Substitutions in a minibinder against a Lachnospiraceae core-binding domain protein

The target was a core-binding (CB) domain-containing protein from Lachnospiraceae.

Target sequence: MDDLLITDSSVKKLTVNTLFERYMATKNIKERTKKNYIRMWDYRIRNTLGNIRVVDFKTSHVRTFFSALSDEGLAHSTIKGLYGLLNPSFELAVEDGIIRKNPVTGTLGDYGAPAKEKEALILEQ

Starting binder, 71 residues: MKLKLPKNYKESPDYMDIVFEILDLADEQGDIDAPDLEDIKSMKEFDEYMKSLDKWLEKNGDKYYKKLLKQ

Predicted structure:
């Protein structure tokens, strides 16, 4: 049965995890690559950001998440990898009319070298 | 949808898709130094993998990406 028809009630319940599953279902990629993406998602996103409803999701959720990972000492490339899953998942939500703007786009540049530049800008205030 | 191959893949929204294509090409060409994801079981191990991948891409990524662009 075709599940493309979404009511306002079902859209309000859609979680980031379910959005990711929809995104993975649209990709025409090798099975090995799909399994790698699912592993990356499962290590940290599924039990944190993944439980948030898409319509409630804010850019601040992403910044707080990446800040926490940075505080744990994780490399910029690790955060970049997770950004590479979050950003296109939310772009699908924009394309499907679930949200108007992608809350993830542009958040990566705030960590690693960009985090150091952000701290310098704060000092200039 | 088919993977688009921009001039600068490092800033692409498809970065991880492109990186995995680079690794697949390197594997096909017998590059035994390419990082391997298969046995990772924790976030800490994943972080070490990403650091190793970043170093490998710094040395090898552009040459394999140029090969992908010619396909």
């Amino acid at each position: 049965m075709d599940d493309l028809l979404i009511t306002d009630s079902s859209v309000k319940k859609l979680t980031v995890n379910t959005l990711f599953e929809r995104y993975m279902a649209t990709k025409n990629i090798k099975e090995r690559t799909k399994k790698n993406y699912i592993r990356m998602w499962d290590y940290r996103i599924r039990n944190t950001l993944g439980n948030i409803r898409v319509v409630d999701f804010k850019t601040s959720h992403v910044r707080t998440f990446f800040s926490a990972l940075s505080d744990e000492g994780l490399a910029h490339s690790t955060i970049k990898g997770l950004y590479g899953l979050l950003n296109p998942s939310f772009e699908l939500a924009v394309e499907d009319g679930i949200i108007r703007k992608n809350p993830v786009t542009g958040t990566l540049g705030d960590y690693g070298a960009p985090a150091k530049e952000k701290e310098a800008l704060i000092l200039e205030q | 949808m088919k993977l688009k191959l921009p001039k600068n893949y490092k800033e692409s929204p498809d970065y991880m898709d492109i990186v995995f294509e680079i690794l697949d090409l390197a594997d096909e060409q017998g590059d035994i130094d390419a990082p391997d994801l298969e046995d990772i079981k924790s976030m800490k191990e994943f972080d070490e993998y990403m650091k190793s991948l970043d170093k490998w891409l710094e040395k090898n990524g552009d040459k394999y990406y140029k090969k992908l662009l010619k396909q």

All structures and binding effects were computed rather than measured.

(1) Phe20Asn with Asp47Val was predicted to worsen binding, and the variant could not be confidently placed on the target. Phe20, in the binder's first helix, had packed against target Thr33, Asn36, Tyr37 and Met40. Asp47, in its second helix, had hydrogen-bonded to target Thr78 and the Ala75 backbone. Asparagine lacks the broad ring and valine the polar tip, so either could have been responsible.

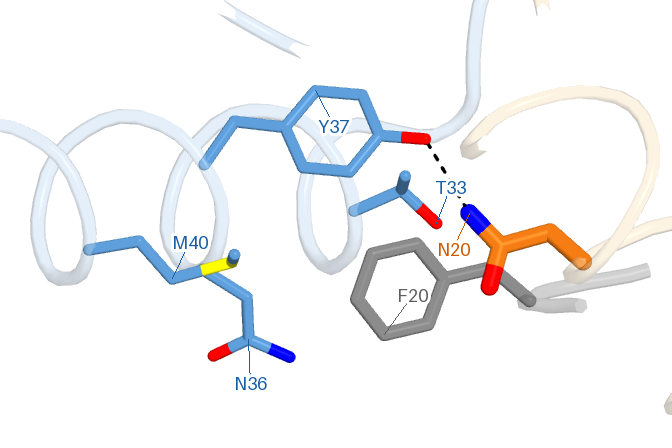
Phe20Asn beside target Thr33, Asn36, Tyr37 and Met40, with the old side chain gray, the new one orange and target residues blue. The close-ups each come from a single predicted structure, whose polar contacts are dashed; the text counts only contacts that most of the models share.

(2) With Leu37Trp and Asp54Gly, the binder was a looser predicted partner. In the loop between the helices, tryptophan kept leucine's contact with target Asn36 and added Met40, while position 54 in the second helix still only grazed target Ser77. The binder shifted, losing contacts with target Leu74, Ala75 and Thr78, which may have outweighed the gains.

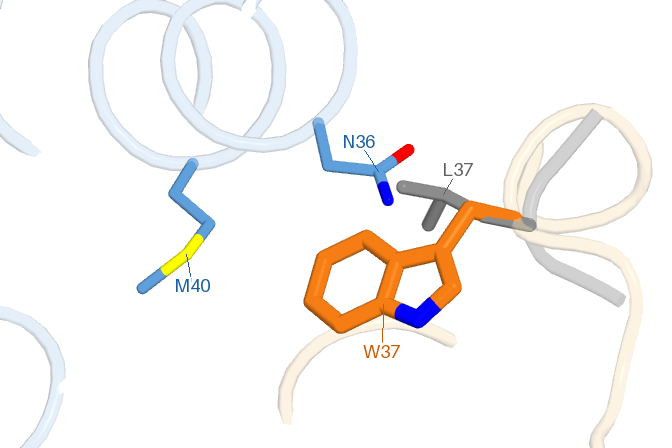
Leu37Trp with target Asn36 and Met40.

(3) The Phe20Tyr and Asp27Glu form was predicted to grip the target far more tightly, and became the parent. Tyrosine kept the ring against target Thr33, Asn36 and Tyr37, though not Met40. In the first helix, Asp27 had made no stable contact, whereas the longer glutamate formed a salt bridge with target Arg32. That bridge plausibly helped, but the binder also shifted toward target Ser77, and neither substitution was tested alone.

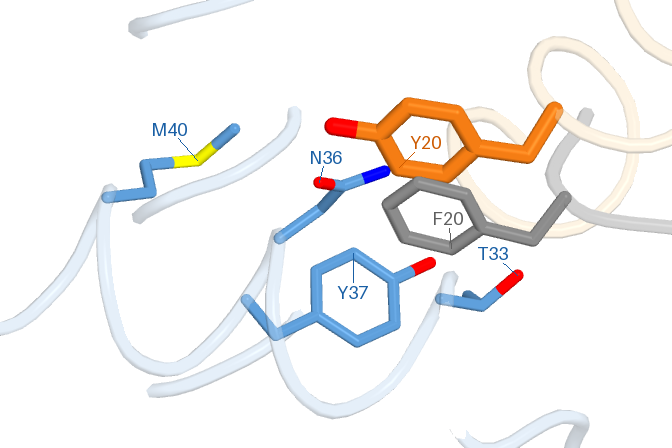
Phe20Tyr with target Thr33, Asn36, Tyr37 and Met40.

(4) For Phe46Trp with Tyr49Phe, both in the second helix, the predicted verdict was much worse binding. Tryptophan retained the packing on target Arg39, Met40 and Tyr43 and added Asn36, while position 49 lost its contact with target Leu123. These modest changes did not clearly explain so large a decline.

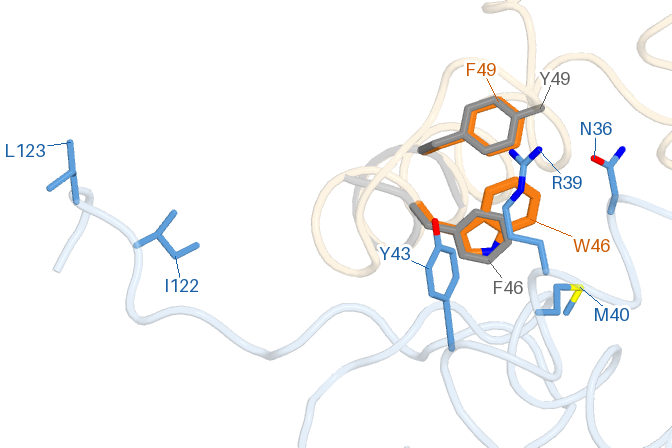
Phe46Trp and Tyr49Phe with target Asn36, Arg39, Met40, Tyr43 and Leu123.

(5) Lys2Arg, Glu21His and Met43Leu gave a tighter predicted partner, which became the parent. Arg2, near the N-terminus, made no lasting contact, and His21 in the first helix gave up a salt bridge to target Lys30. In the second helix, branched Leu43 kept methionine's packing on target Tyr43 and Arg44 and added Leu74. The binder shifted and gained backbone hydrogen bonds to target Arg32 and Tyr37. A better hydrophobic fit at position 43 was a plausible cause, though not an isolated one.

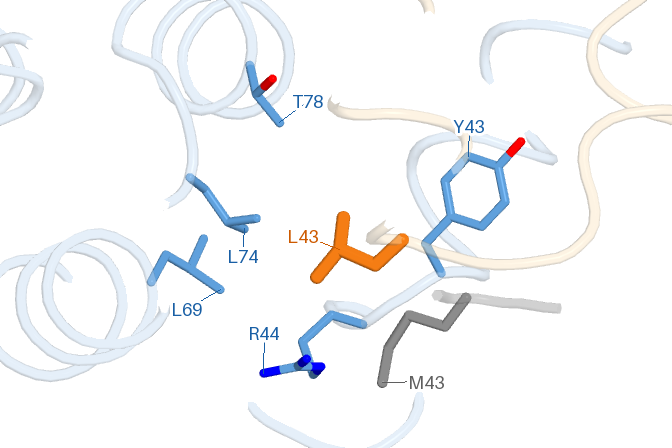
Met43Leu with target Tyr43, Arg44 and Leu74.

(6) The Asp24Gln, Glu38Ala and Ile40Phe form had a far weaker predicted grip, with no reliable placement. Asp24, in the first helix, had formed a salt bridge with target Lys30, which neutral glutamine cannot do. Loop residues Glu38 and Ile40 had bonded to target Arg39 and Tyr43 through the backbone, so any harm there may have come through loop shape.

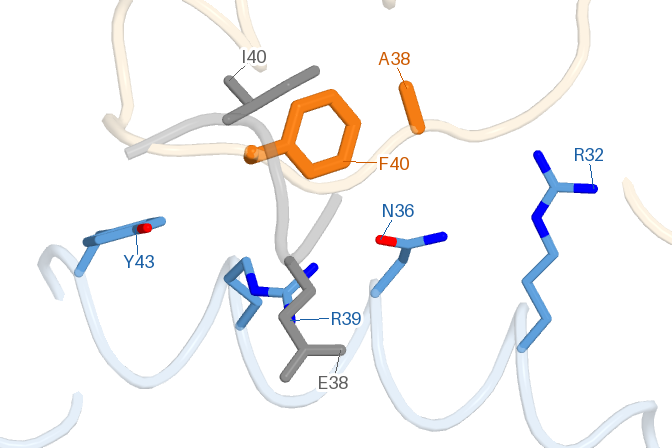
Ile40Phe and Glu38Ala with target Arg32, Asn36, Arg39 and Tyr43.

(7) Predicted binding worsened sharply with Met1Tyr, Lys10Asp and Asp36Thr, all outside the helices. Tyr1 lost methionine's contact with target Asn28. Asp10 touched target Lys80 but lacked the former backbone hydrogen bond, despite its complementary charge. Neutral Thr36 lost the salt bridge to target Arg32. The binder also moved, breaking the bonds from its Asp17 to target Tyr37.

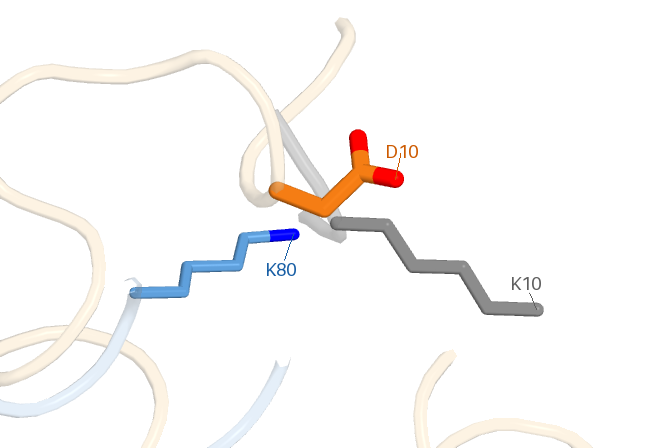
Lys10Asp with target Lys80.

(8) Introducing Tyr15Phe, Glu28Phe and Glu38Pro made the binder a much looser predicted partner, without a dependable pose. In the first helix, Tyr15 had packed on target Lys80, and Glu28 had only brushed Lys30. Proline restricts the backbone and lacks an amide hydrogen, so it may have disturbed the loop where Glu38 had bonded to target Arg39.

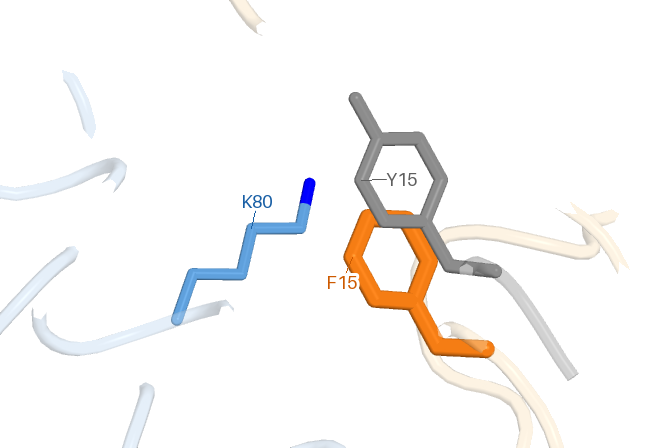
Tyr15Phe with target Lys80.

(9) The Tyr20Gln, Leu37Gln and Asp47Leu form was expected to hold the target far less tightly, and its position was uncertain. It lacked the Tyr20 ring, which in this parent also hydrogen-bonded to target Asn36, and the leucine that had packed on target Asn36, Arg39 and Met40. Nonpolar Leu47 could not replace aspartate's bonds to target Ala75 and Thr78. Any of these losses could have mattered.

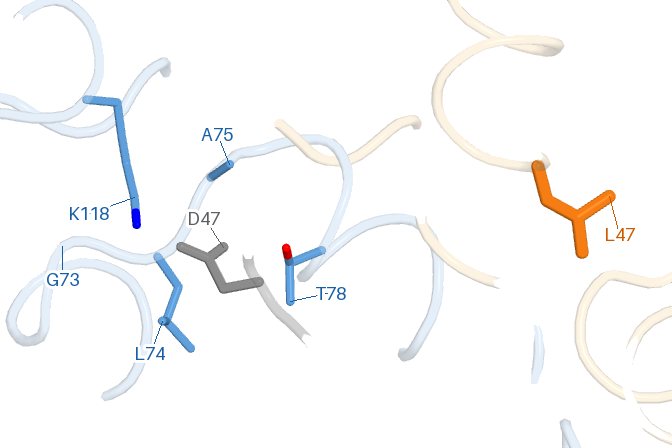
Asp47Leu, overlaid on the parent's pose, with target Leu74, Ala75 and Thr78.

(10) The computed verdict on Leu43Ala with Lys44Thr was much worse binding. Alanine still touched target Tyr43 but no longer reached Arg44 or Leu74. The neighboring helix position 44 had no persistent contact before or after. The binder shifted and lost backbone bonds to target Arg32, Asn36 and Tyr37, suggesting that leucine's bulk had helped seat it.

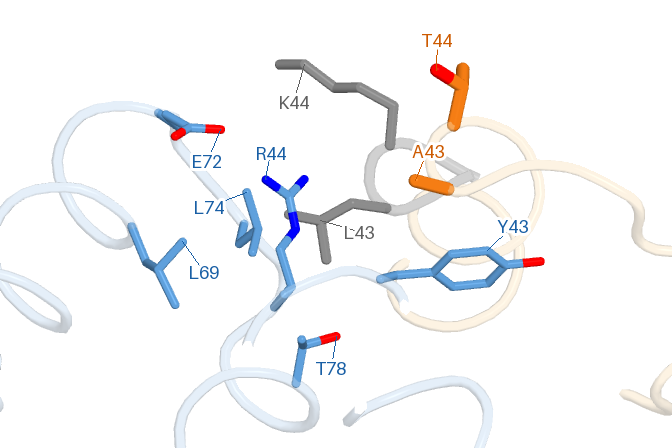
Leu43Ala and Lys44Thr with target Tyr43, Arg44 and Leu74.

(11) With Asp24Leu and Asp54Phe, the target was predicted to find a far looser partner, and no trustworthy complex emerged. Asp24 had paired with target Lys30, and Asp54 had rested on target Ser77. Both substitutions replaced an acid with a hydrophobic group, probably a poor match for these polar neighbors.

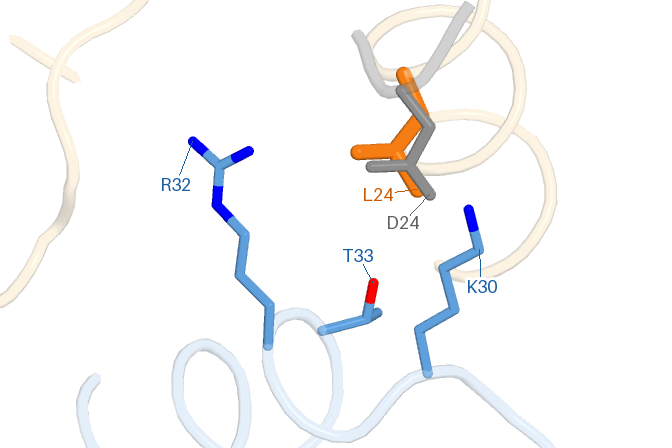
Asp24Leu with target Lys30, Arg32 and Thr33.

(12) The Ile40Val and Leu43Arg form gripped less tightly in the prediction. The backbone bond from loop position 40 moved from target Tyr43 to Arg39. Arginine still packed on target Tyr43 and Arg44, but lost Leu74 and brought a positive charge close to Arg44. Repulsion and poorer hydrophobic packing may both have contributed as the binder shifted.

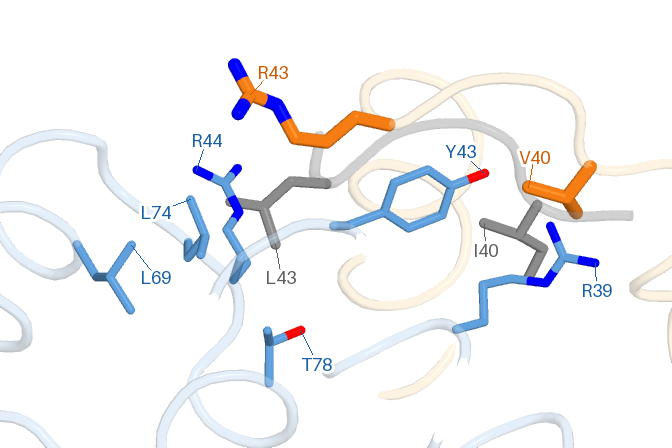
Leu43Arg and Ile40Val with target Arg39, Tyr43, Arg44 and Leu74.

(13) Asp36Tyr, Ser42Trp and Phe46Tyr greatly worsened predicted binding and left the pose unresolved. Tyr36 removed the charge that had paired with target Arg32. Trp42 added bulk where a loop serine had scarcely met target Tyr43. Tyr46 added a hydroxyl to a ring that had packed on target Met40, Tyr43 and Thr78, possibly an awkward place for a polar group.

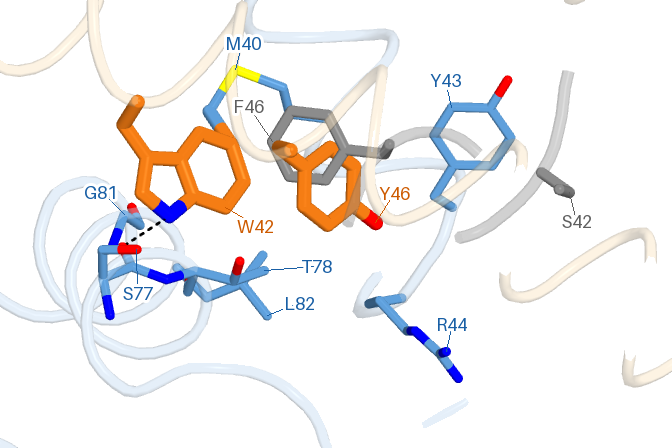
Phe46Tyr and Ser42Trp with target Met40, Tyr43 and Thr78.

(14) Asp24Ile, Asp47Glu and Lys51Ser produced a much looser modelled partner that could not be placed with confidence. Isoleucine removed the charge facing target Lys30. Glutamate kept the charge at position 47 but may have been too long for aspartate's bonds to target Ala75 and Thr78. In the second helix, Lys51 had packed on target Ala75 and Lys118, and removing its like charge beside Lys118 did not rescue the variant.

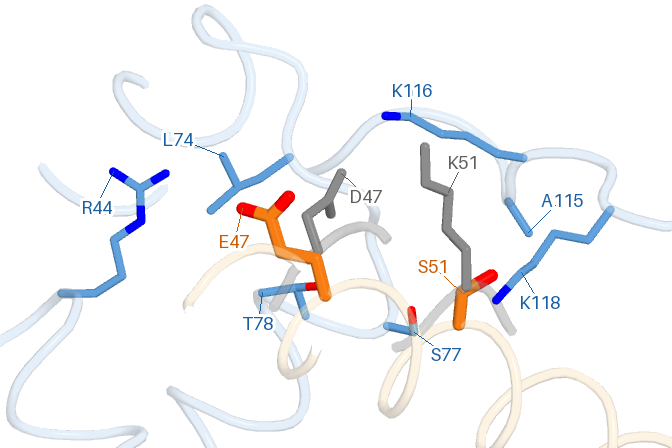
Asp47Glu and Lys51Ser with target Leu74, Thr78 and Lys118.

(15) The Met1Asp, Met16Tyr and Leu37Met form had a far weaker predicted hold. Asp1 lost the contact with target Asn28. In the first helix, Tyr16 packed on target Lys80 and Gly81, whereas methionine had covered Tyr37, Met40 and Gly81. Met37 retained only packing on target Asn36, losing leucine's other packing and its backbone bonds to Asn36, Arg39 and Tyr43. Hydrophobicity alone seemed insufficient at this loop position.

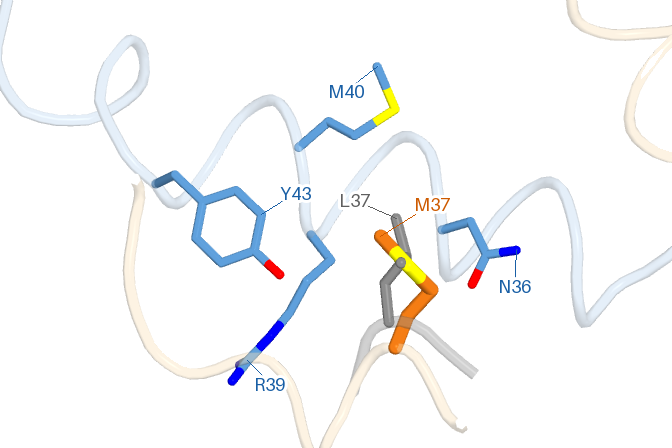
Leu37Met with target Asn36, Arg39, Met40 and Tyr43.

(16) The predicted verdict on Tyr20Phe with Glu28Met was worse binding. Phenylalanine kept the packing on target Thr33, Asn36 and Tyr37 but could not hydrogen-bond to Asn36. Met28 lost glutamate's marginal contact with target Lys30. Together with variant 3, this suggested a benefit from the tyrosine hydroxyl, although other contacts also rearranged.

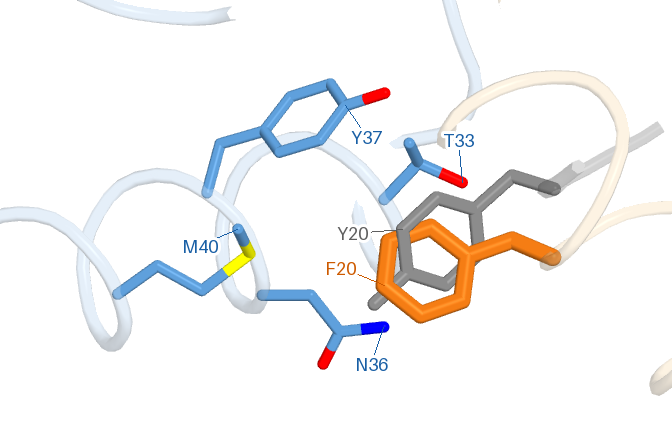
Tyr20Phe with target Thr33, Asn36, Tyr37 and Met40.

(17) With Lys41Arg and Asp47Asn, the binder was expected to be a far looser partner. Loop position 41 remained in only slight contact with target Arg39 and Tyr43. Asparagine, although close to aspartate in size, kept just the packing on target Leu74 and lost the hydrogen bonds to Ala75 and Thr78. With little else changed, this was the clearest hint that the site favored aspartate's carboxylate.

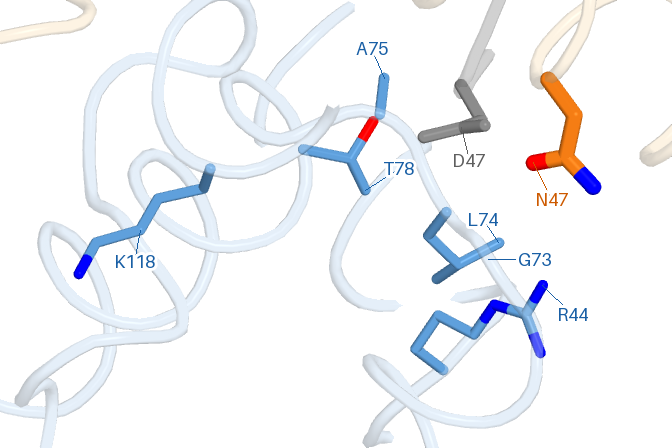
Asp47Asn with target Leu74, Ala75 and Thr78.

(18) The Leu37Tyr and Asp47Ser form was predicted to grip far less tightly and had no convincing pose. Tyrosine may have been too bulky for leucine's place against target Asn36, Arg39 and Met40. Serine, shorter and uncharged, was unlikely to reproduce aspartate's bonds to target Ala75 and Thr78.

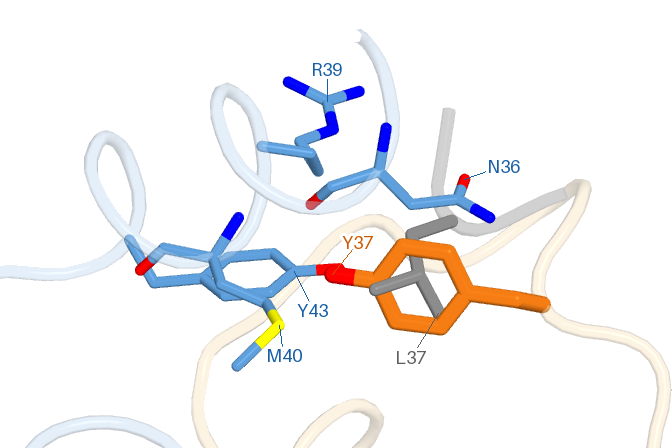
Leu37Tyr, overlaid on the parent's pose, with target Asn36, Arg39, Met40 and Tyr43.

(19) Computed binding was much worse with Asp24Leu, Leu37Gln and Phe46Leu. Leu24 touched target Lys30 without a salt bridge. Gln37 left target Arg39, Met40 and Tyr43 and bonded to Arg32, Thr33 and Asn36. The smaller Leu46 kept target Met40 and Thr78 but lost Tyr43. The binder shifted and its Asp17 lost its bonds to target Tyr37, so the new polar contacts apparently did not compensate.

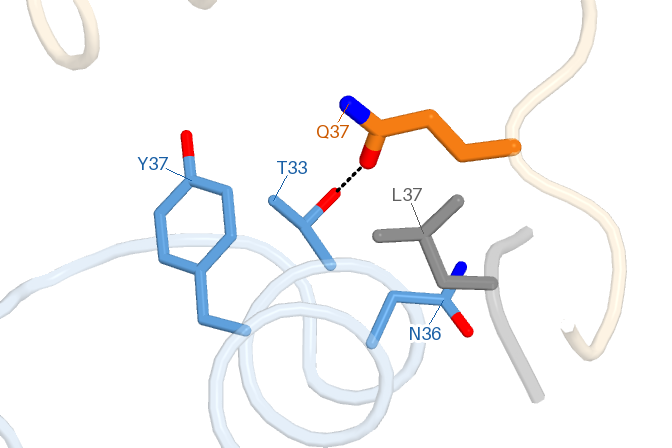
Leu37Gln, with the parent overlaid on the new pose, beside target Thr33, Asn36 and Tyr37.

The best design was variant 5, carrying Lys2Arg, Phe20Tyr, Glu21His, Asp27Glu and Met43Leu. It had a confidently modelled interface and was predicted to bind far better than the starting binder.

Final sequence: MRLKLPKNYKESPDYMDIVYHILDLAEEQGDIDAPDLEDIKSLKEFDEYMKSLDKWLEKNGDKYYKKLLKQ

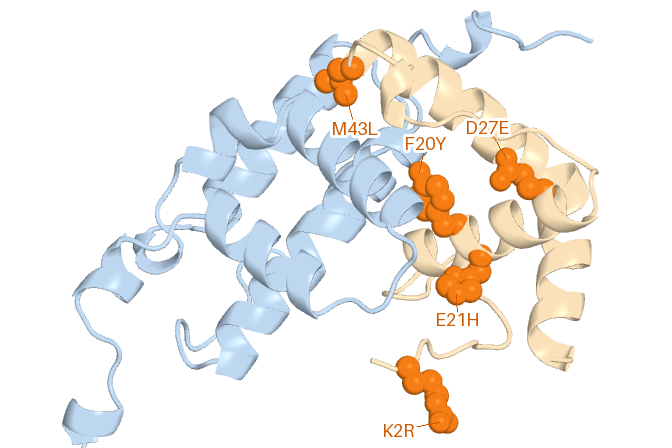
The final complex, with the target pale blue, the binder pale orange and side chains that differ from the start as orange spheres.

Because substitutions were always combined, the preferences of individual positions remained inferences. The predictions favored a hydrophobic center, with binder Met16, Leu37 and Phe46 around target Met40, and binder Leu43 against target Tyr43 and Leu74. They favored an aromatic ring at binder position 20, preferably tyrosine, over target Thr33, Asn36 and Tyr37. Around this center they favored acids, with binder Asp17 and Asp24 facing target Lys27 and Lys30, and binder Glu27 and Asp36 facing target Arg32. At binder position 47 they favored aspartate bonded to target Ala75 and Thr78, as every variant replacing it fared worse.

The predictions argued against neutralizing binder positions 24, 36 or 47, placing a small or positive side chain at 43, exchanging Leu37 or Phe46 even for other hydrophobic residues, and disturbing the loop whose backbone bonded to target Arg32, Asn36, Arg39 and Tyr43.